The target is a universal stress protein from Rhodobacterales.

Target sequence: MYSNILVPIALDNEDDRTPQALNIAKTLAADGATITLLHVVEAVPSYAISYISSDILDATRKGIESEMARLAAENGANSVVIEGHAGRSILDYAEEQGNDLIVIASHRPGMQTLLLGSTATHVVRHALCSVHVLR

Starting minibinder sequence: HHHSHEEEEEEEKEKKIKEMIKKFLEVKEIVKKMGKEEGEKLVEEFLKEYKGVFFLLAELFANSLLKVIKEVNQ

The predicted pose of the binder on its target:
């Protein structure tokens, strides 16, 4: 059983495995365990930023945070949204927060028919805690 | 110069982001000429196509397009 479980969430729609990942987290959780939903947003490249007003940036970020908070509240979890490279940020967060399990879905979005998504592959290869990969 | 697999993936993602920017600009002009319902459907299709490329950027562009639709349909 695990005490501090991290569930990265991609929010990219196709074949959403979030409910299944949360069920796994709840099943593996010890009494009083913390479950945290994490979404990593990548920084907008400089060549794209000029097309976006600051009010749209703020509103969109707050909308993502609100969606994550709603999902977490529905599942008795915490929510976190951070900026960075998806795989590295998941690993750094887990290490800093002392997560003892990462539950990560392996999606095949669109025409990306590779074995594991690049984020899941990076996490499995480099995590210092247990990783559950949902296929 | 020698390209690694990671550099090739980054170049391909940049190319897809530039394609998304171009599509955003095209859709922006189209939705100015559409009714609200048709414009919102086009934005939904844009989001579906690009969420997997760069989620935050696709959402930002979609919200920018929805603002344009609201302004032209007041």
């Amino acid at each position: 059983m695990y005490s501090n479980i991290l569930v990265p969430i991609a929010l990219d729609n196709e074949d959403d495995r979030t409910p299944q990942a949360l069920n796994i987290a709840k099943t593996l959780a010890a009494d009083g365990a913390t479950i945290t939903l994490l979404h990593v947003v990548e920084a907008v490249p400089s060549y794209a930023i000029s097309y976006i007003s600051s009010d749209i940036l703020d509103a969109t970020r707050k909308g993502i945070e609100s969606e994550m908070a709603r999902l977490a509240a529905e599942n008795g979890a915490n929510s976190v949204v951070i900026e960075g490279h998806a795989g590295r940020s998941i690993l750094d967060y887990a290490e800093e927060q002392g997560n003892d399990l990462i539950v990560i879905a392996s999606h095949r979005p669109g025409m990306q028919t590779l074995l594991l998504g690049s984020t899941a592959t990076h996490v499995v290869r480099h995590a210092l805690c247990s990783v559950h990969v949902l296929r | 110069h020698h390209h690694s697999h990671e550099e090739e993936e980054e170049e391909e993602k940049e190319k897809k982001i530039k394609e998304m920017i171009k599509k955003f600009l095209e859709v922006k002009e189209i939705v100015k000429k559409m009714g609200k319902e048709e414009g919102e459907k086009l934005v939904e299709e844009f989001l579906k196509e690009y969420k997997g490329v760069f989620f935050l950027l696709a959402e930002l562009f979609a919200n920018s397009l929805l603002k344009v639709i609201k302004e032209v349909n007041q």

All structures and binding outcomes here are computer predictions, not measurements.

## Step 1: Leu56→Ala and Leu60→Glu

Together, Leu56→Ala and Leu60→Glu leave a much weaker predicted binder. In the parent sequence, the best design so far, both leucines lie on helix 3: Leu56 rests against target Val44, and Leu60 against target Ile52, Ile56, Leu57 and Thr60. The variant cannot be placed reliably on the target. Shortening one leucine and putting a charge against a largely nonpolar patch could each be costly, and both substitutions are dropped.

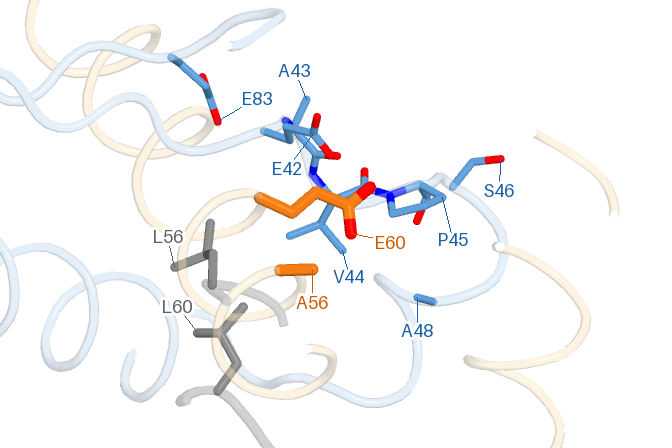
Leu56→Ala and Leu60→Glu overlaid on the parent pose, with old side chains gray, new ones orange, and target residues including Val44, Pro45 and Ala48 blue. Dashes in these pictures mark polar contacts in a single prediction; only those that persist from model to model count as bonds in the text.

## Step 2: Ile21→Tyr and Glu59→Tyr

In predicted binding, Ile21→Tyr with Glu59→Tyr makes the design far inferior to the parent sequence. Ile21, on helix 1, sits against target Tyr47, Ala48 and Tyr51, while Glu59, on helix 3, only grazes target Thr60. No dependable complex emerges. A ring may be too bulky at position 21, although the second tyrosine could also be responsible.

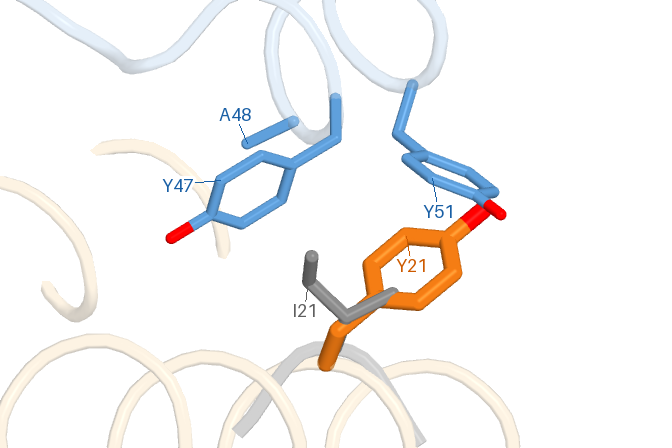
Ile21→Tyr overlaid on the parent pose, beside target Tyr47, Ala48 and Tyr51.

## Step 3: Phe54→Tyr and Ser64→Phe

Consider Phe54→Tyr with Ser64→Phe: computed affinity falls sharply. In the binder's loop, Tyr54 adds hydrogen bonds to the backbone of target Glu42 and Ala43 but gives up the phenylalanine's contact with target Val44. On helix 3, Phe64 leans on target Ile56, which serine hardly reached. Meanwhile, binder Leu56 loses target Val44 and binder Asn63 loses target Ile56. The lost packing may outweigh the new bonds.

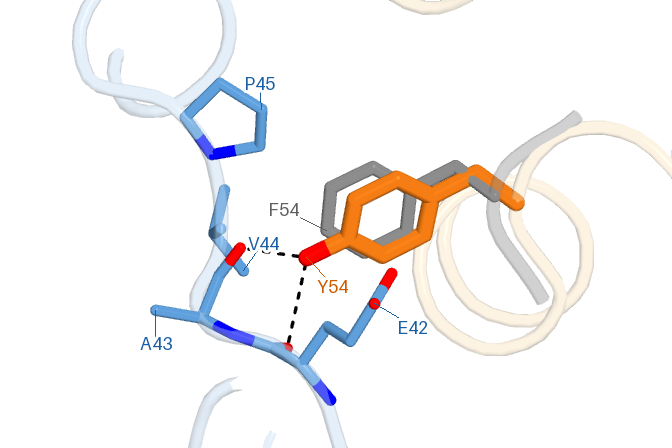
Phe54→Tyr beside target Glu42, Ala43, Val44 and Pro45.

## Step 4: Phe55→Tyr and Leu56→Tyr

Phe55→Tyr and Leu56→Tyr, neighbors on helix 3, yield a stronger predicted binder. Tyr55 keeps the contacts with target Leu11, His39 and Ile64 and adds Asp12. Where Leu56 met only target Val44, Tyr56 also reaches Val41, Thr60 and Ile64. Elsewhere, binder Lys67 gains target Ile56, and binder Phe54 loses target Ala43. Broader aromatic coverage plausibly explains the gain, though neither substitution is tested alone. Both enter the parent sequence.

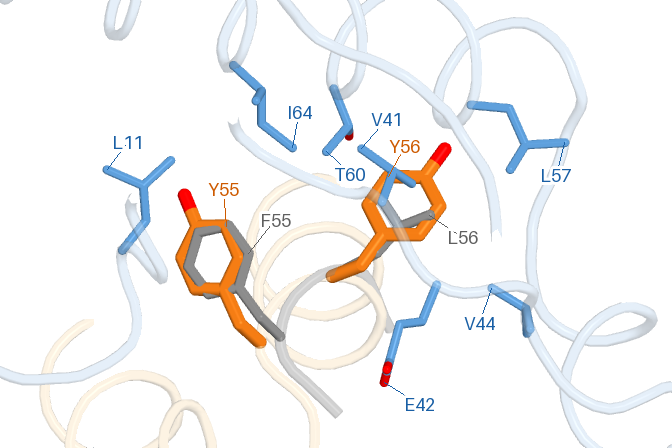
Phe55→Tyr and Leu56→Tyr among target residues including Leu11, Val41, Val44, Thr60 and Ile64.

## Step 5: Glu14→Gln and Leu25→Pro

For binding the target, Glu14→Gln with Leu25→Pro is expected to be far inferior to the parent sequence. These helix 1 positions originally touch target Tyr47 and Tyr51, respectively, and the variant has no trustworthy placement. Proline is the likelier culprit, since it lacks the backbone amide hydrogen that a helix uses, but its effect is not isolated.

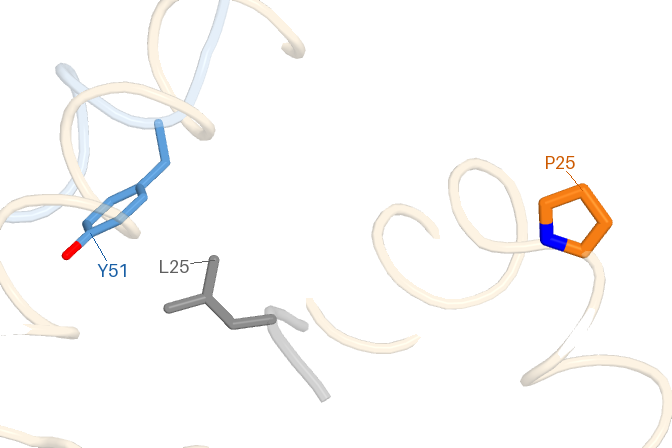
Leu25→Pro overlaid on the parent pose, beside target Tyr51.

## Step 6: Ile21→Arg and Tyr56→His

With Ile21→Arg and Tyr56→His, modelled affinity is greatly lowered. Arg21 merely brushes target Tyr47 and Tyr51, where isoleucine packed, and His56 keeps target Val41 and Val44 but loses Thr60 and Ile64. Binder Glu14 and Ile17 also lose target Tyr47, and binder Phe54 loses target Pro45. A long charged chain and a smaller polar ring seem to loosen both helices.

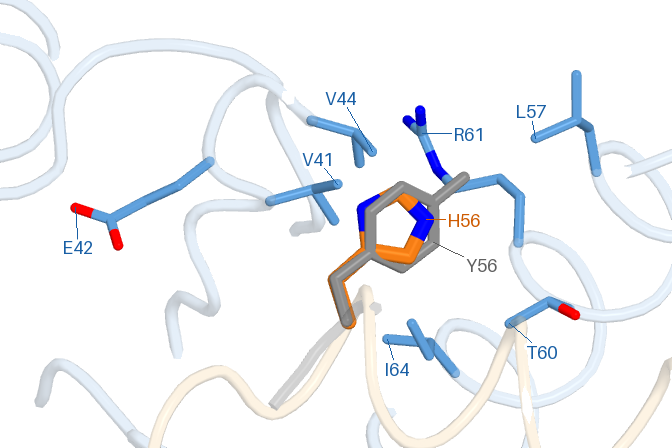
Tyr56→His near target Val41, Val44, Thr60 and Ile64.

## Step 7: Ile21→Val

Ile21→Val leaves an about equally good binder in the prediction. Valine retains target Tyr47, Ala48 and Tyr51, and binder Phe24 now settles against that same Tyr51. A slightly smaller branched hydrophobe apparently suffices. With no clear gain, Ile21 stays.

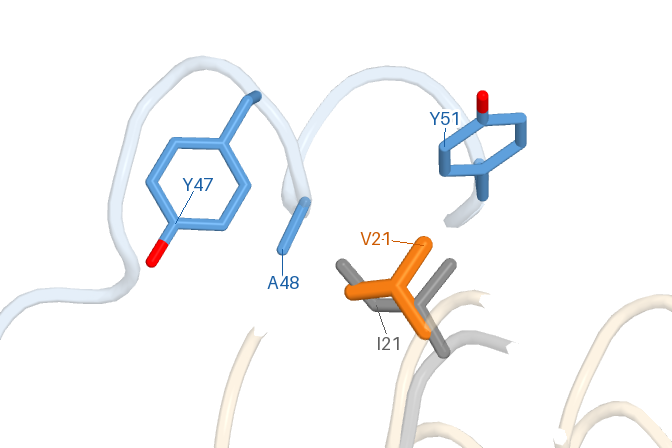
Ile21→Val beside target Tyr47, Ala48 and Tyr51.

## Step 8: Leu60→Phe

In computed binding, Leu60→Phe makes the design far inferior to the parent sequence. Leucine fits among target Ile52, Ile56, Leu57 and Thr60, whereas phenylalanine gives no convincing bound arrangement. Both are hydrophobic, so this single substitution points to size or shape: the rigid ring probably lacks room.

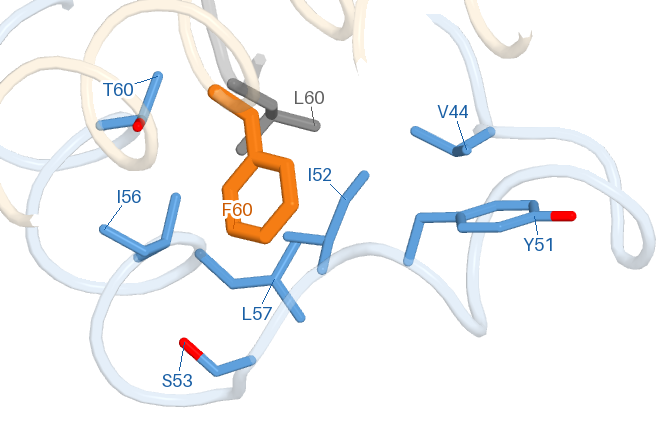
Leu60→Phe overlaid on the parent pose, near target Ile52, Ile56, Leu57 and Thr60.

## Step 9: Leu25→Pro and Phe54→His

Take Leu25→Pro with Phe54→His: predicted affinity drops steeply. In the parent, Leu25 meets target Tyr51, and Phe54 covers target Glu42, Val44 and Pro45. The variant's position is too uncertain to assign contacts. Proline may again disturb helix 1, so the result says little about histidine alone.

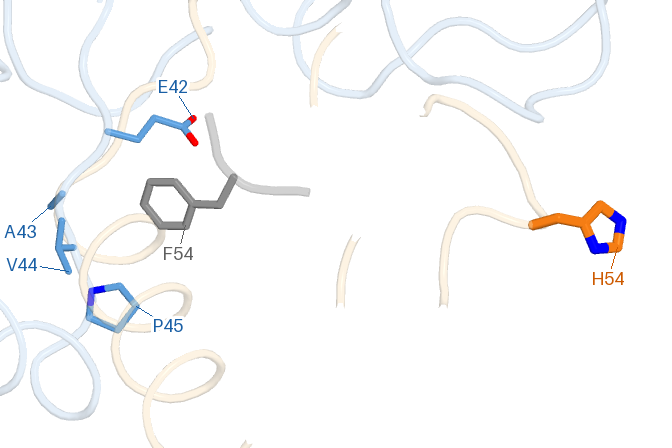
Phe54→His overlaid on the parent pose, beside target Glu42, Ala43, Val44 and Pro45.

## Step 10: Ile17→Phe and Tyr56→Leu

Ile17→Phe and Tyr56→Leu produce a much weaker modelled binder, with no reliable pose. Restoring leucine presumably sacrifices the reach of Tyr56 to target Val41, Thr60 and Ile64. However, the starting design docks with Leu56, so extra bulk at binder position 17, against target Tyr47, may contribute too.

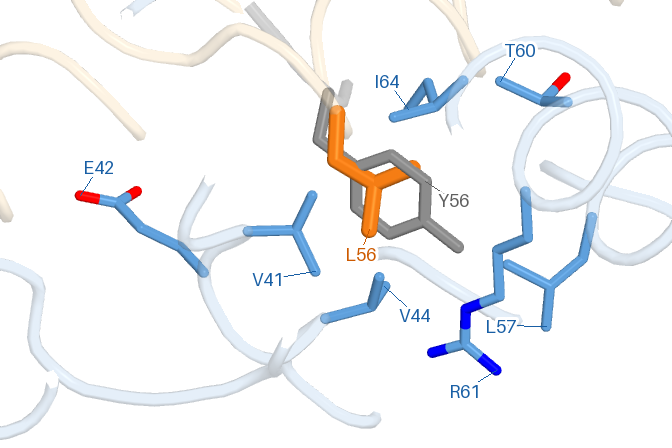
Tyr56→Leu near target Val41, Val44, Thr60 and Ile64.

## Step 11: Lys18→Ile

In expected binding, Lys18→Ile is roughly on par with the parent sequence. Lysine, on helix 1, lies against target Tyr47, while isoleucine scarcely reaches it. That contact therefore appears to contribute little. Lys18 is retained.

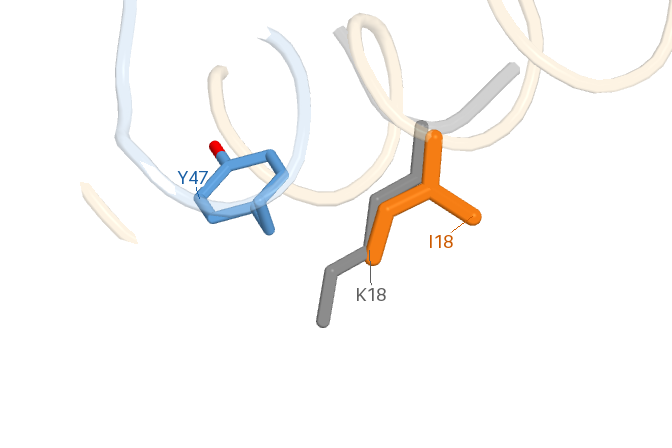
Lys18→Ile beside target Tyr47.

## Step 12: Leu60→Ala

Consider Leu60→Ala. Relative to the parent sequence, predicted affinity is raised. Alanine keeps target Ile52 and Thr60 but relinquishes Ile56 and Leu57. Binder Tyr56 now packs against target Leu57 and hydrogen-bonds to its backbone, and binder Phe54 regains target Ala43. In exchange, binder Tyr55 loses target His39, binder Asn63 loses target Ile56, and binder Lys67 loses its salt bridge to target Asp55.

A small side chain may let Tyr56 seat more fully, a reading consistent with the apparent crowding by phenylalanine in step 8. Ala60 joins the parent sequence.

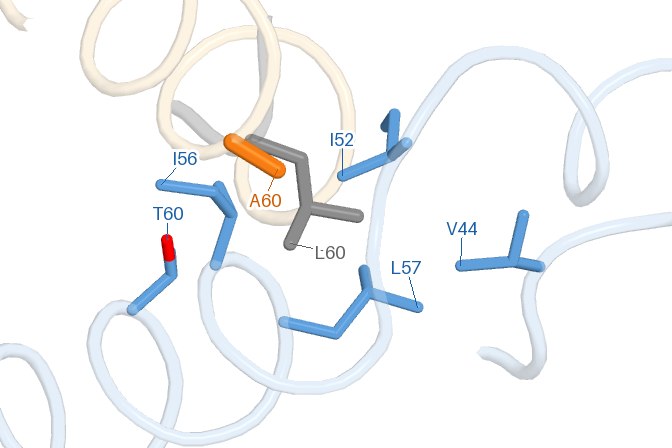
Leu60→Ala among target Val44, Ile52, Ile56, Leu57 and Thr60.

## Step 13: Ile17→Val

Ile17→Val leaves a binder of similar computed strength. The shorter branched chain still meets target Tyr47, which may be all this position requires. Binder Leu57 loses target Ala48 without evident cost. The parent keeps Ile17.

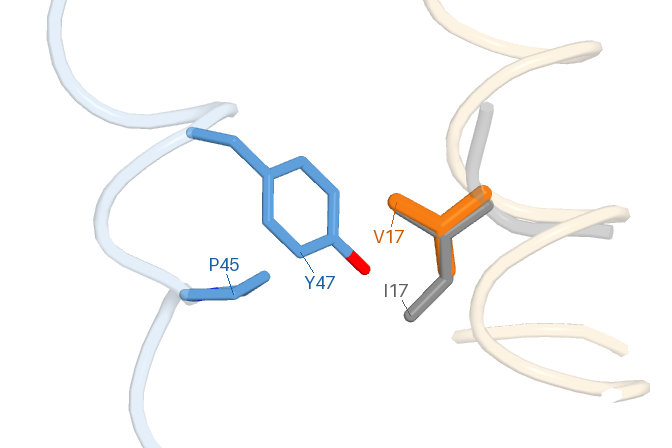
Ile17→Val beside target Pro45 and Tyr47.

## Step 14: Lys18→His

For binding the target, Lys18→His is predicted to be about level with the parent sequence. Histidine rests against target Tyr47 as lysine does. Together with step 11, this suggests a tolerant position that does not need lysine's charge. The substitution is not adopted.

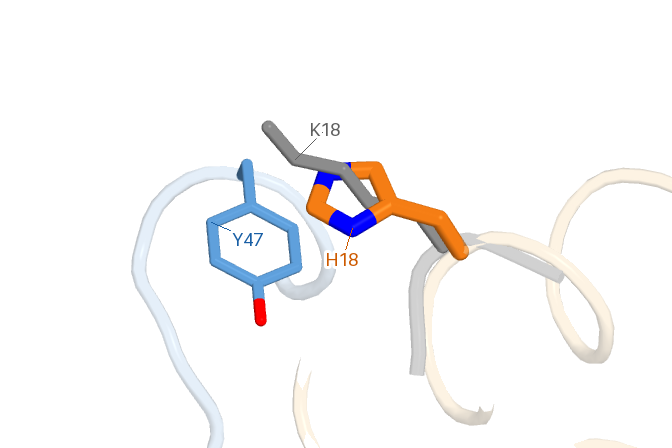
Lys18→His beside target Tyr47.

## Step 15: Ile21→Met and Leu57→Val

With Ile21→Met and Leu57→Val in the binder, modelled affinity is lowered. Methionine preserves the contacts with target Tyr47, Ala48 and Tyr51. On helix 3, Val57 keeps target Val44 but loses Ala48, and binder Phe54 loses target Val44. The Ala48 contact seemed dispensable in step 13, so the loop's lost packing or methionine's flexibility may matter more.

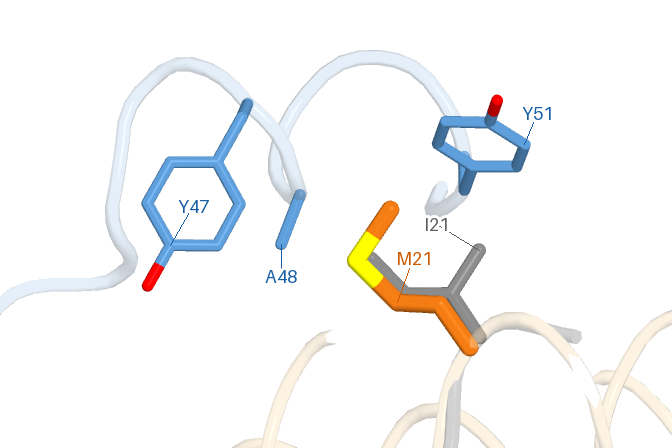
Ile21→Met beside target Tyr47, Ala48 and Tyr51.

## Step 16: Lys67→Gly

Lys67→Gly gives a comparably good predicted binder. Already without its salt bridge, this helix 3 lysine only skims target Ile56, so there is probably little to lose. Glycine makes no consistent contact, and binder Leu57 again loses target Ala48. Lys67 stays.

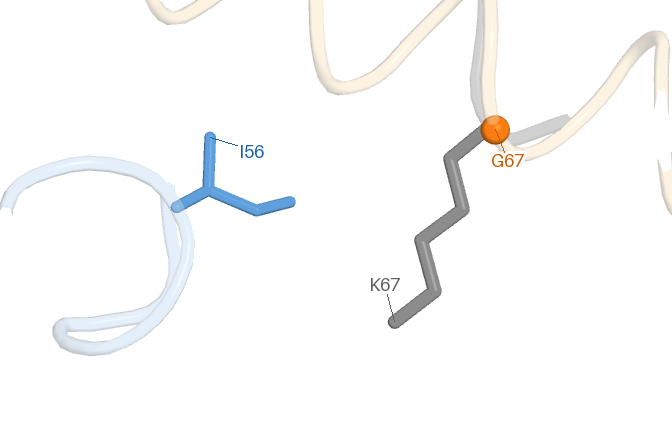
Lys67→Gly near target Ile56.

## Step 17: Lys13→Leu and Phe24→Tyr

In computed binding, Lys13→Leu with Phe24→Tyr, both on helix 1, is far inferior to the parent sequence. Leu13 touches target Glu42 but cannot reproduce lysine's salt bridge, while either ring at position 24 only grazes target Tyr51. Binder Ile21 loses target Tyr47, and binder Phe54 loses target Ala43 and Val44. The charge pair may help align the interface, though the tyrosine could share the blame.

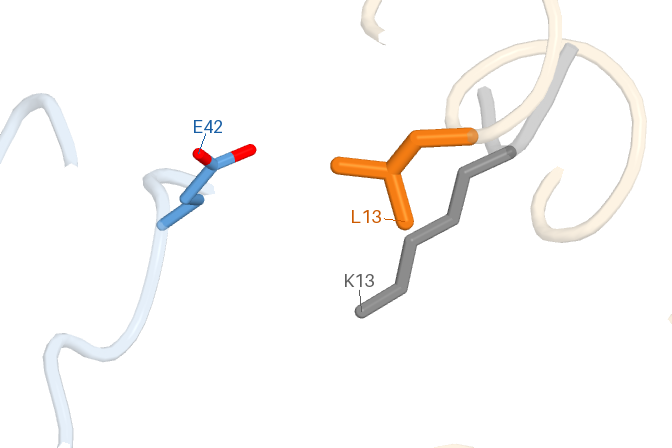
Lys13→Leu beside target Glu42, with the parent binder overlaid on the new pose.

## What this target wants from a binder

The best design overall carries Phe55→Tyr, Leu56→Tyr and Leu60→Ala. It is predicted to bind better than the start, with a confidently modelled interface.

Final sequence: HHHSHEEEEEEEKEKKIKEMIKKFLEVKEIVKKMGKEEGEKLVEEFLKEYKGVFYYLAEAFANSLLKVIKEVNQ

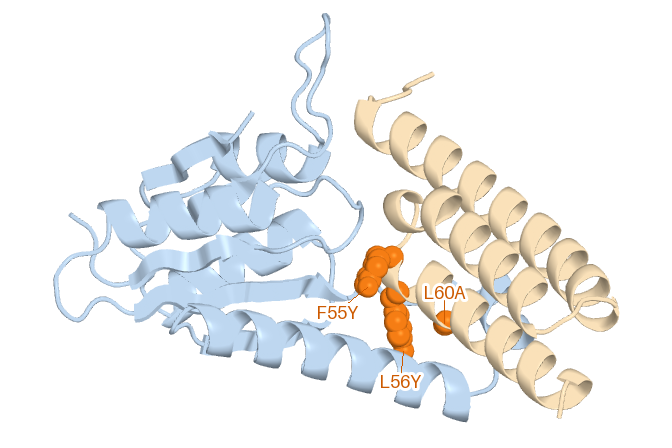
The final complex, with the target pale blue, the binder pale orange, and the substituted Tyr55, Tyr56 and Ala60 side chains as orange spheres.

The predictions favor an aromatic cluster at binder positions 54 to 56. Phe54 covers the target loop from Glu42 to Pro45, Tyr55 meets target Leu11, Asp12 and Ile64, and Tyr56 spans from target Val41 and Val44 to the helix bearing Leu57, Thr60, Arg61 and Ile64. Alongside these rings, position 60 does best as a small alanine. Binder Leu57 and Phe61 extend the nonpolar surface, although Phe61 is never varied.

On helix 1, the predictions favor isoleucine or valine at positions 17 and 21, against target Tyr47 and, for position 21, Ala48 and Tyr51. They also suggest keeping Lys13 opposite target Glu42. Binder Lys48 forms a salt bridge with target Glu14, and binder Asn63 a hydrogen bond with target Thr60, both of untested importance. Binder positions 18 and 67 tolerate the substitutions tried.

The clearest thing to avoid is a bulky ring at binder position 60. Paired substitutions also argue, less directly, against glutamate there, proline at 25, large or charged residues at 21, replacing Phe54, and shrinking Tyr56.